The starting design is an antibody Fv that sits against a mostly helical face of the SufBD protein from Enterococcus. All structures and binding outcomes here are predictions from modeled complexes, not measurements.

Target: MEDLFELLTAKDTKEAMTAFKQLEVEASTAPIYADDLASFLPALNTSRSCGRGRTFKFFMINARWDSQKFIETHLEEILAVLDDSKAPVVRQCIPYLAHLAQAKPELVPTIKTKLANLDLSQYKESMRSLIERDSAKLLAEID

Starting design: VH: DVQLKQSGPGLVQPSQSLSITCTVSGFSLTDNNVHWVRQSPGKGLEWLGVIYSSGNTDYNAAFISRLTISKDNSKSQVFFKMNSLQANDTGIYYCGREGDDGGLDYWGQGTSVTVSS VL: DIQMTQTTSSLSASLGDRVTISCRASQDIWIELNWYQQKPDGTVKLLIYYADKLQSGVPSRFSGSGSGTDYSLTISNLEQEDIATYFCQQILDVPWTFGGGTKLEIK

Predicted complex (target, then binder):
């Protein structure tokens, strides 16, 4: 959907964040966007870090509806958002892996491997510390 | 029962140094970061610095020339030393634990510091 | 350094009221924002982290919102124990910086 692609790639305005929260509520109860996942894969490469992060979250909240295994097919590309140069984006995205683990438990080893292999040396120590704690909290949740 | 207990002198003469020890319990300094914050009359809260679990430090640039934060992991103690105190350094000095989500979730009781002229 | 501004330094409200305390950052802080409560006796408590996440043990009448440079703390159904000074704090970059505080009084 053209409006959804614009939402995923948009700046972090109050309007965009409110619209994304509404989208999360809708996705929790119905497969509204599950047939269109392929249309949004290009948004992972948008120029805005917040847009890459929002697109990652979109795939995570729709993992429960992904009966066609689209996410598995493109998993490496989707998980690559966790390597983003913008530490806050990585921090926002890590908790959403709980959606993937719950929907597709067979991917838990892959999630653990990705988190173990994050290159945190690209971040200042204050942010490395926070990402490490975010990862530890997520890993405790999905065990 | 996470606790941070502070000790150190409350009255300091100008140009002297301030030393505060923050003794922690209920968590390990090898797994946790500890921050220092002060509260001065009229200026509110100021972040002074952090010692990371690794032992590395970051300091507020305004204090870096006269502030040293160190620790002894085996004694569960974090040490704060600030040199060349002046009257505008009067305030309450706190140590605080960085929680899992980045906030200071436990604070010491505070050390009231008066720099008399 | 990232400046945090709370333009309202003092605020009076009645028990049961809804109050909103504002905080503005000098640049986008990517929701790396905490809220603290300091009671009159000086004790400090973390209320909200990550702009809108409630710290464990904090009553649900507290909530946070915001993005970019503009953030707020809302207290619904104000209670006597909410008499305190409220501070925002950014943690995007060191030095971590706090807002100047908003003192809340019950009239």
């Amino acid at each position: 959907m053209e409006d959804l692609f614009e939402l995923l790639t948009a700046k972090d305005t109050k309007e965009a964040m409110t619209a994304f929260k509404q989208l999360e509520v809708e996705a929790s109860t119905a497969p509204i966007y599950a047939d269109d996942l392929a249309s949004f894969l290009p948004a992972l490469n948008t120029s805005r870090s917040c847009g890459r992060g929002r697109t990652f979250k979109f795939f995570m909240i729709n993992a429960r509806w992904d009966s066609q295994k689209f996410i598995e097919t493109h998993l490496e590309e989707i998980l690559a958002v966790l390597d983003d140069s913008k530490a806050p984006v990585v921090r926002q995205c890590i908790p959403y892996l709980a959606h993937l683990a719950q929907a597709k438990p067979e991917l838990v080893p892959t999630i653990k491997t990705k988190l173990a292999n994050l290159d945190l040396s690209q971040y200042k120590e204050s942010m490395r510390s926070l990402i490490e704690r975010d990862s530890a909290k997520l890993l405790a949740e999905i065990d | 029962d996470v606790q941070l207990k502070q000790s150190g002198p409350g009255l300091v003469q100008p140009s002297q140094s301030l030393s505060i020890t923050c003794t922690v319990s209920g968590f390990s300094l090898t797994d946790n970061n500890v921050h220092w914050v002060r509260q001065s009359p009229g200026k509110g809260l100021e972040w002074l610095g952090v010692i990371y679990s690794s032992g590395n430090t970051d300091y507020n640039a305004a204090f870096i020339s006269r502030l040293t934060i160190s620790k002894d992991n085996s004694k569960s103690q974090v040490f704060f030393k600030m040199n060349s105190l002046q009257a505008n350094d009067t305030g309450i000095y706190y140590c605080g634990r960085e929680g899992d989500d980045g906030g200071l979730d436990y604070w010491g009781q505070g050390t009231s510091v008066t720099v008399s002229s | 350094d990232i400046q945090m501004t709370q333009t309202t330094s003092s605020l009076s409200a009645s028990l049961g009221d809804r109050v909103t305390i504002s905080c503005r950052a000098s640049q986008d802080i990517w929701i790396e924002l905490n809220w603290y409560q300091q009671k009159p006796d000086g004790t400090v408590k973390l209320l909200i982290y990550y702009a809108d996440k409630l710290q464990s043990g904090v009553p649900s009448r507290f909530s946070g919102s915001g993005s970019g440079t503009d953030y707020s703390l809302t207290i619904s159904n104000l209670e006597q124990e909410d008499i305190a000074t409220y501070f925002c704090q950014q943690i995007l970059d060191v030095p971590w910086t706090f807002g100047g505080g908003t003192k809340l009084e019950i009239k």

Numbering is sequential along each chain, and binder residues carry the prefix VH or VL. VH Tyr52 rests on target Glu125 and Ser126, while the acidic CDR-H3 loop pairs with target Arg133 and Lys137. VL Trp30 covers the patch around target Pro88, and VL Glu32, Asp52 and Asp93 form salt bridges with target Arg91, Lys21 and Lys124, respectively.

VH Ser54 hydrogen-bonds to target Glu125, and VH Asp101 pairs with Lys137 but lies near the like-charged Asp134. Do VH S54R and D101E compromise binding?

They don't; they strengthen predicted binding, and this variant becomes the incumbent, the design that substitutions are made on and judged against. VH Arg54 bridges target Glu125 and Glu132, though Arg128 is close. VH Glu101 keeps Lys137, escapes Asp134 and adds a backbone hydrogen bond with Arg91. Better charge matching at either site could explain the gain.

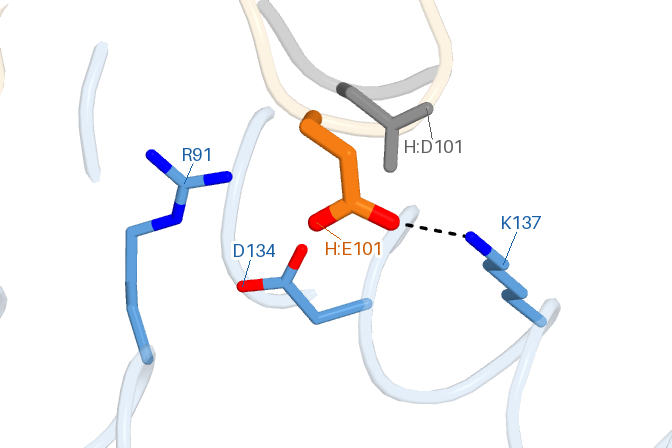
VH D101E, with the old side chain gray, the new one orange, and target Arg91, Asp134 and Lys137 blue. Here and below, any dashes link polar atoms that lie close in one sampled model; a bond that most other predictions lack is treated as absent in the text.

Suppose VH R54S and D58E were present, replacing the bridging arginine and an aspartate that grazes target Glu125 and Ser126. Would this be a poorer binder?

Yes, a far poorer one in the prediction. VH Ser54 hardly reaches Glu125, and VH Glu58 only brushes Ser126. The lost salt bridges probably contribute, though the longer acid may also cost something.

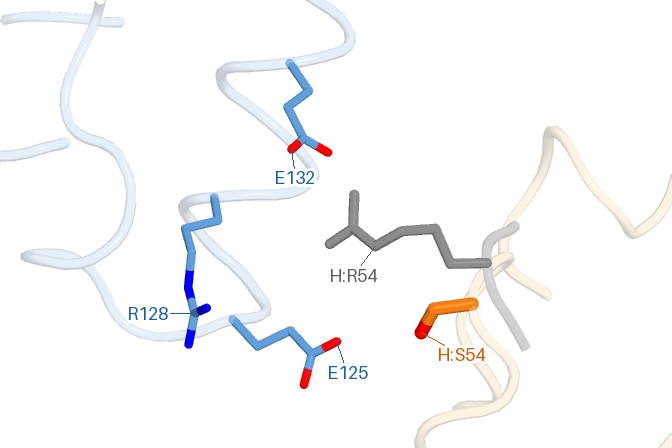
VH R54S beside target Glu125, Arg128 and Glu132.

VH Gly102 and VL Ile91 both skim target Arg91 and Leu130, and the isoleucine also brushes Met127. Is VH G102N with VL I91A deleterious?

Yes, it is predicted to be severely deleterious. The variant cannot be placed reliably, so its contacts are unknown. The loop may need glycine's small size or flexibility, or alanine may leave a cavity.

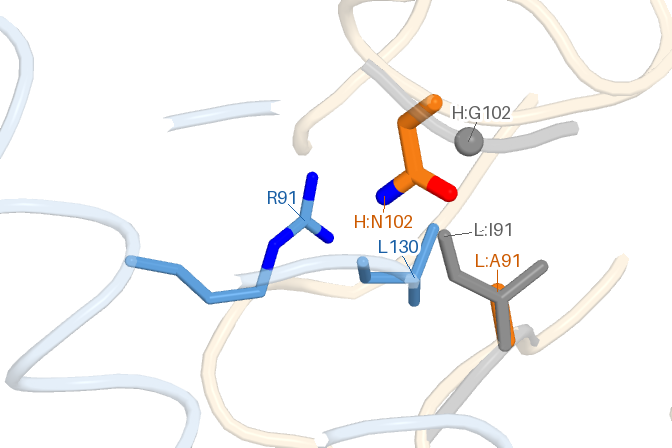
VL I91A and VH G102N, laid onto the incumbent's pose, with target Arg91 and Leu130.

VH R54S again removes the arginine that pairs with target Glu125 and Glu132, while VH G103A alters a glycine with no lasting target contact. Is this variant likely to gain or lose affinity?

It is predicted to lose affinity. VH Ser54 hydrogen-bonds to Glu125, VH Ala103 finds no partner, and packing elsewhere on target Ser129 and Leu130 lapses. A neutral hydroxyl is plausibly a weaker match than arginine for neighboring acids.

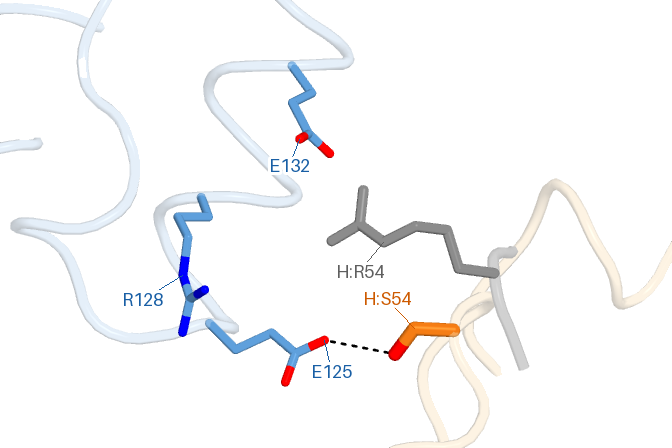
VH R54S with target Glu125, Arg128 and Glu132.

VH R54D reverses the charge facing those acids, and VL I91L reshapes the side chain bordering target Arg91, Met127 and Leu130. Does the pair compromise binding?

Yes, predicted binding is badly compromised, and no dependable pose emerges. Repulsion from target Glu125 and Glu132 is a reasonable guess, but both variants altering VL Ile91 fare badly, so its shape may matter too.

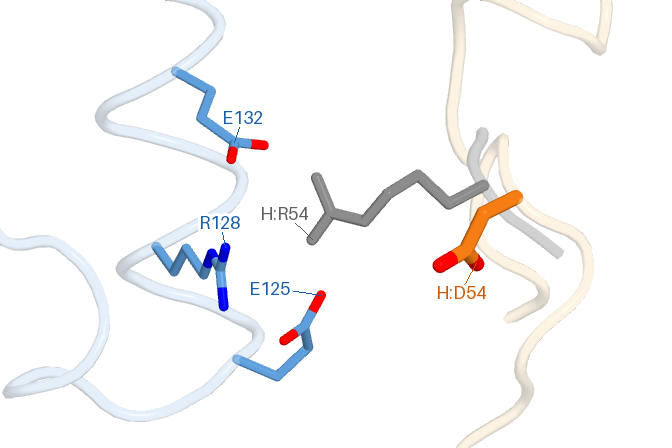
VH R54D, laid onto the incumbent's pose, with target Glu125, Arg128 and Glu132.

VH Glu98 lies against target Leu130, and VL Trp30 spreads over Ser49, Lys86, Pro88 and Val89. With VH E98I and VL W30I present, would this become a poorer binder?

No, it is computed to be about as good, and the incumbent stays. VH Ile98 only grazes Leu130 and Arg133, while VL Ile30 keeps just Pro88. The tryptophan's broad footprint seems worth less than it looks.

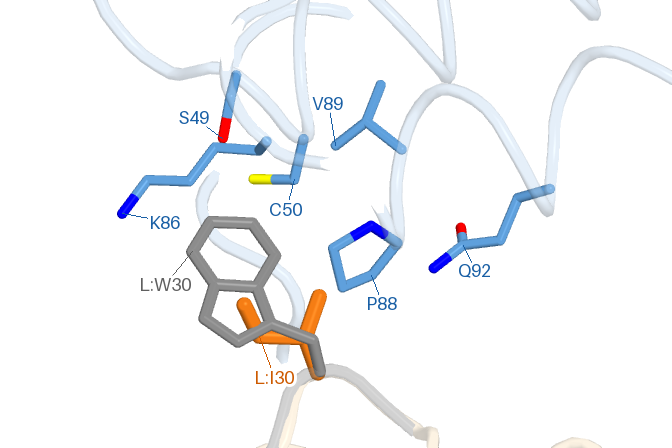
VL W30I among target Ser49, Lys86, Pro88 and Val89.

VL Ile31 nestles against target Met17 and Gln92. Is VL I31N deleterious when combined with VH R54S, which replaces the partner of target Glu125 and Glu132?

Yes, deleterious in the model. VL Asn31 scarcely meets Met17, and VH Ser54 offers only its hydrogen bond to Glu125. Lost nonpolar packing, lost charge pairing or both could be responsible.

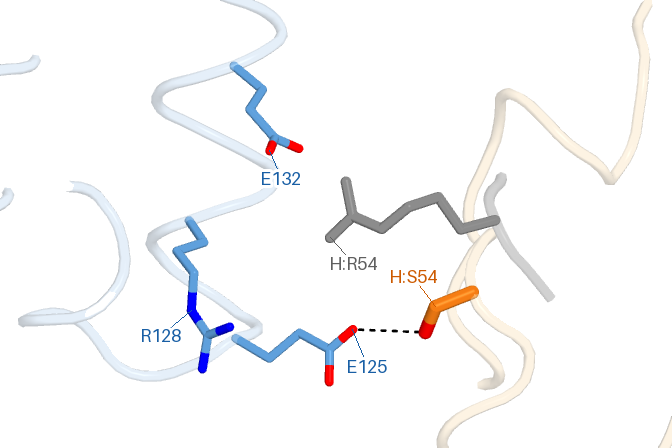
VH R54S near target Glu125, Arg128 and Glu132.

VH Gly99 lightly touches target Arg133, and VH Glu101 engages Arg91 and Lys137. Is a variant with VH G99N and E101D likely to gain or lose affinity?

It is predicted to gain affinity, and both substitutions enter the incumbent. VH Asn99 makes a backbone hydrogen bond with Arg133. VH Asp101 keeps Lys137 but gives up Arg91 and again sits near Asp134. Elsewhere, VH Asn56 gains packing on target Glu125, and VL Trp30 on Cys50. The loop may settle differently, but these mixed changes leave the cause uncertain.

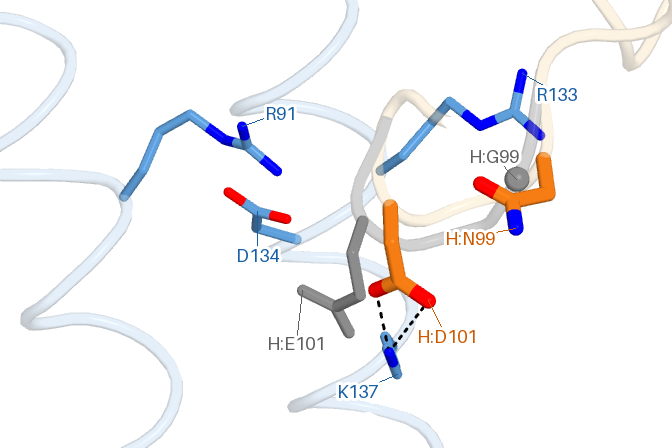
VH E101D and G99N with target Arg91, Arg133, Asp134 and Lys137.

VH Asn99 now bonds with target Arg133, and VL Ile31 leans on Gln92. Do VH N99G and VL I31N compromise binding?

Yes, modeled binding is compromised. VH Gly99 retains the backbone bond, whereas VL Asn31 leaves Gln92 and merely skims Met17. That points tentatively to the missing isoleucine.

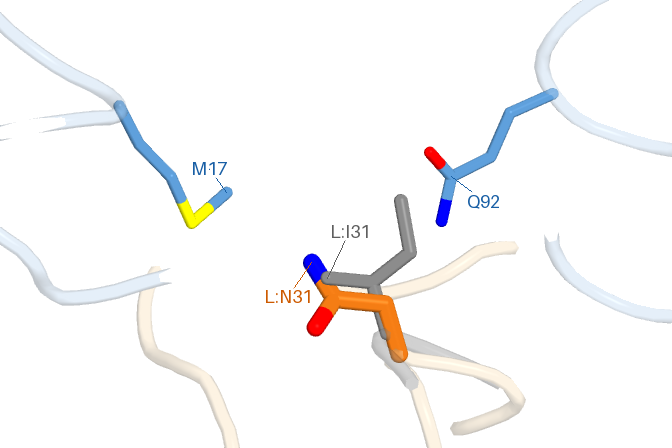
VL I31N with target Met17 and Gln92.

Suppose VH N99G, at that same Arg133 contact, came instead with VH D31S, which replaces an aspartate only just reaching target Arg133. Would the binder be poorer?

No, predicted binding is about the same, and the incumbent is kept. VH Ser31 and Gly99 both make backbone hydrogen bonds with Arg133. Unless the serine compensates, the VH Asn99 side chain appears dispensable, which adds to the suspicion against VL I31N.

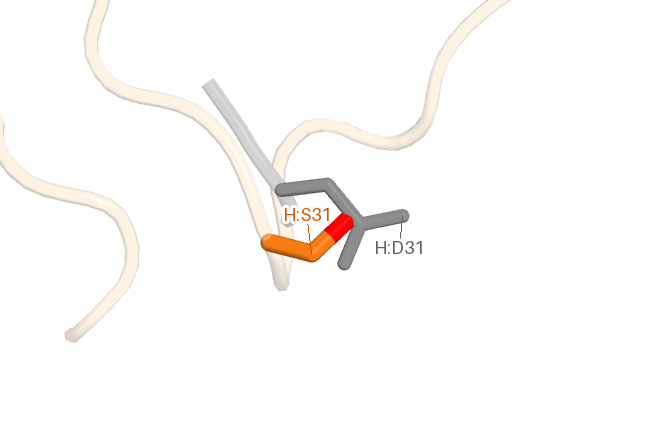
VH D31S, with no target residue close enough to be drawn.

VH Tyr52 lies across target Glu125, Ser126 and Ser129 and hydrogen-bonds to the Ser126 backbone, while VL Trp30 covers the Pro88 patch. Is VH Y52T with VL W30A deleterious?

Yes, the predicted loss is large, and the binder finds no trustworthy placement. Since isoleucine is tolerated at VL position 30, the tyrosine is the likelier cause: threonine probably cannot span the same stretch of helix. Alanine may nonetheless be too small.

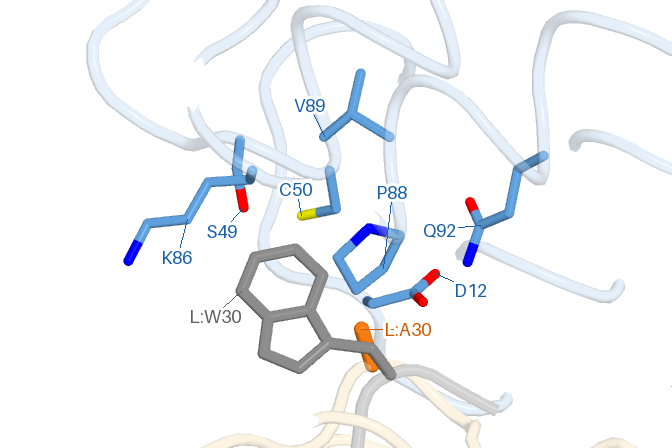
VL W30A among target Ser49, Cys50, Lys86, Pro88 and Val89.

In the incumbent's model, VH Arg54 now sits near target Arg128 without its earlier salt bridges, and VL Leu92 rests on Pro88. Are VH R54E and VL L92F likely to raise or lower affinity?

They are expected to lower it sharply, and no reliable complex results. Although glutamate might pair with Arg128, the nearby target acids could repel it. Phenylalanine could also crowd Pro88.

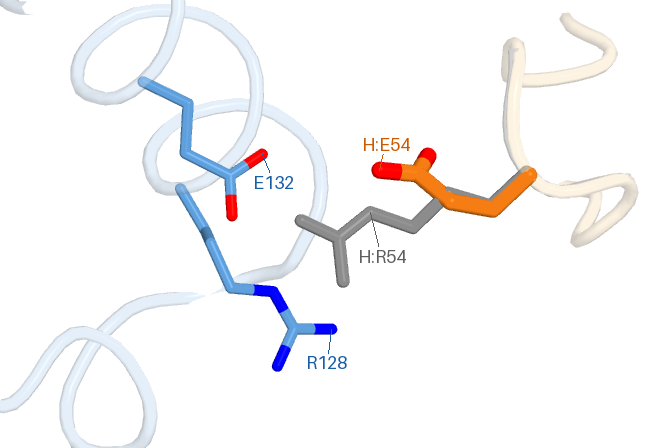
VH R54E with target Arg128 and Glu132.

VH Asn33 hydrogen-bonds to target Ser129, and VH Asn99 has its backbone bond with Arg133. Do VH N33E and N99Y compromise binding?

Yes, heavily, according to the prediction. With the pose uncertain, one can only infer that a longer, charged side chain or a bulky ring fits poorly against this helix.

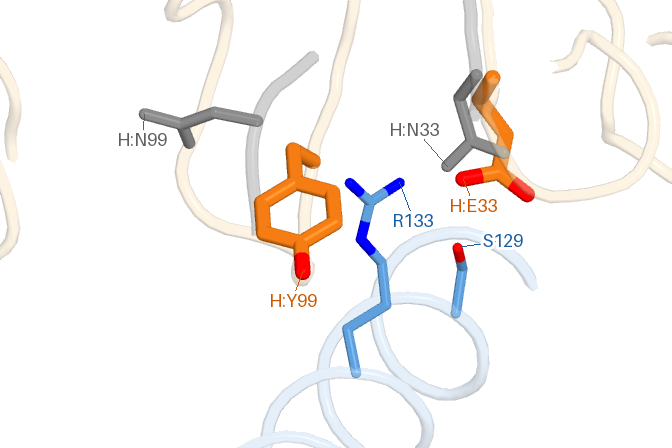
VH N33E and N99Y, laid onto the incumbent's pose, with target Ser129 and Arg133.

VL Tyr50 presses against target Arg91 and Gln92 and hydrogen-bonds to their backbone. Suppose VL Y50Q were present. Would this become a poorer binder?

No, it is predicted to be a better one and becomes the incumbent. VL Gln50 only brushes Arg91, but VL Glu32 now packs against that arginine as well as pairing with its charge. Removing the ring may let this pair fit more closely. Whatever the mechanism, the gain belongs to this lone substitution.

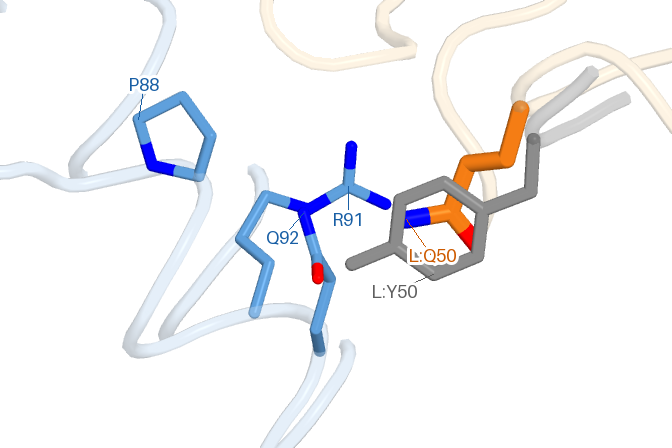
VL Y50Q with target Pro88, Arg91 and Gln92.

VL Glu32 holds target Arg91 while touching Pro88 and Met127, and VL Asp52 pairs with Lys21. Are VL E32L and D52T deleterious?

Yes, predicted binding weakens. VL Leu32 keeps Pro88 and Met127 but loses Arg91, and VL Thr52 makes no stable contact. The bridge from VH Asp100 to target Arg133 also disappears. Nonpolar packing apparently cannot replace the charge pairs.

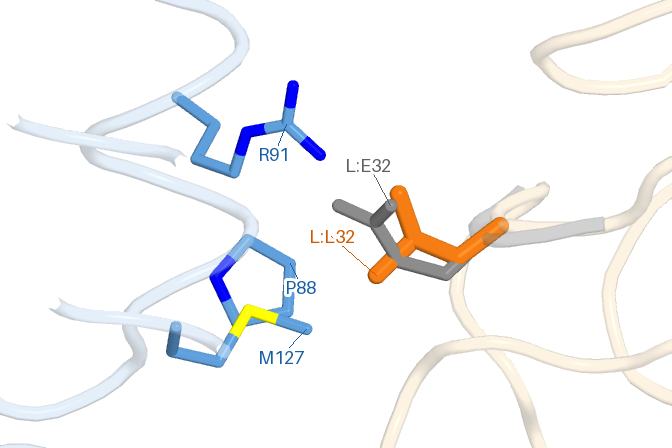
VL E32L with target Pro88, Arg91 and Met127.

VL Trp30 spans target Ser49, Cys50, Lys86, Pro88 and Val89, while VL Val94 grazes Ser126. Is a variant with VL W30D and V94T likely to gain or lose affinity?

Likely neither; predicted affinity holds, and the incumbent stays. VL Asp30 keeps Pro88 despite approaching the like-charged target Asp12, and VL Thr94 still grazes Ser126. Again the large ring appears optional.

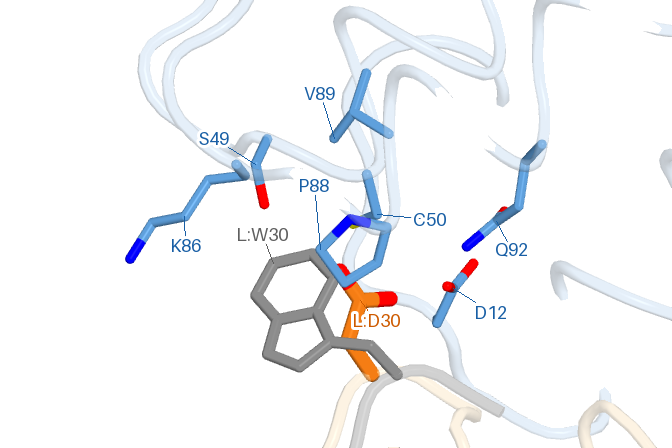
VL W30D among target Asp12, Ser49, Cys50, Lys86, Pro88 and Val89.

The best design overall carries VH S54R, VH G99N and VL Y50Q, with VH Asp101 restored. Its interface is modeled with confidence, and it is predicted to bind far better than the start.

Final design: VH: DVQLKQSGPGLVQPSQSLSITCTVSGFSLTDNNVHWVRQSPGKGLEWLGVIYSRGNTDYNAAFISRLTISKDNSKSQVFFKMNSLQANDTGIYYCGRENDDGGLDYWGQGTSVTVSS VL: DIQMTQTTSSLSASLGDRVTISCRASQDIWIELNWYQQKPDGTVKLLIYQADKLQSGVPSRFSGSGSGTDYSLTISNLEQEDIATYFCQQILDVPWTFGGGTKLEIK

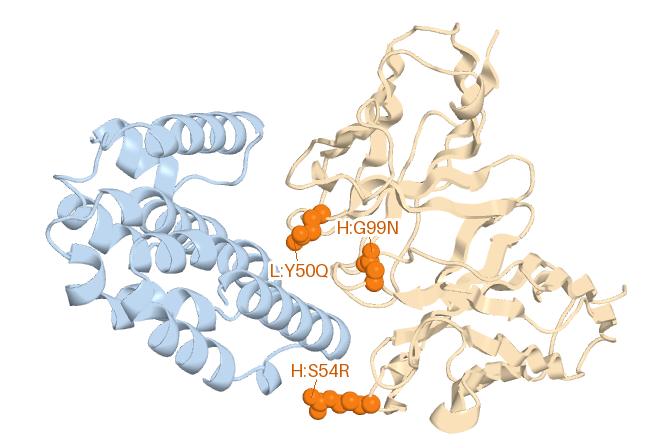
The whole final complex, with the target pale blue, the binder pale orange and side chains that differ from the start as orange spheres.

Against this target, the predictions favor acids facing its basic residues: VL Glu32 at Arg91, VL Asp52 at Lys21, VH Asp100 at Arg133, aspartate or glutamate at VH position 101 for Lys137, and the untested VL Asp93 at Lys124. Along the target helix bearing Glu125 and Ser129, they favor aromatic VH Tyr52, small polar VH Asn33 and positive VH Arg54, although that arginine's salt bridges do not persist in the final model. Near target Pro88 to Gln92, they favor aliphatic VL Ile31, Ile91 and Leu92, and glutamine over tyrosine at VL position 50. VL position 30 is permissive.

The predictions disfavor serine or acids at VH position 54, stripping the VL acids, and added bulk at VH Gly102 or a ring at VH position 99. Most of this evidence comes from paired substitutions, so the preference at any one position remains an inference.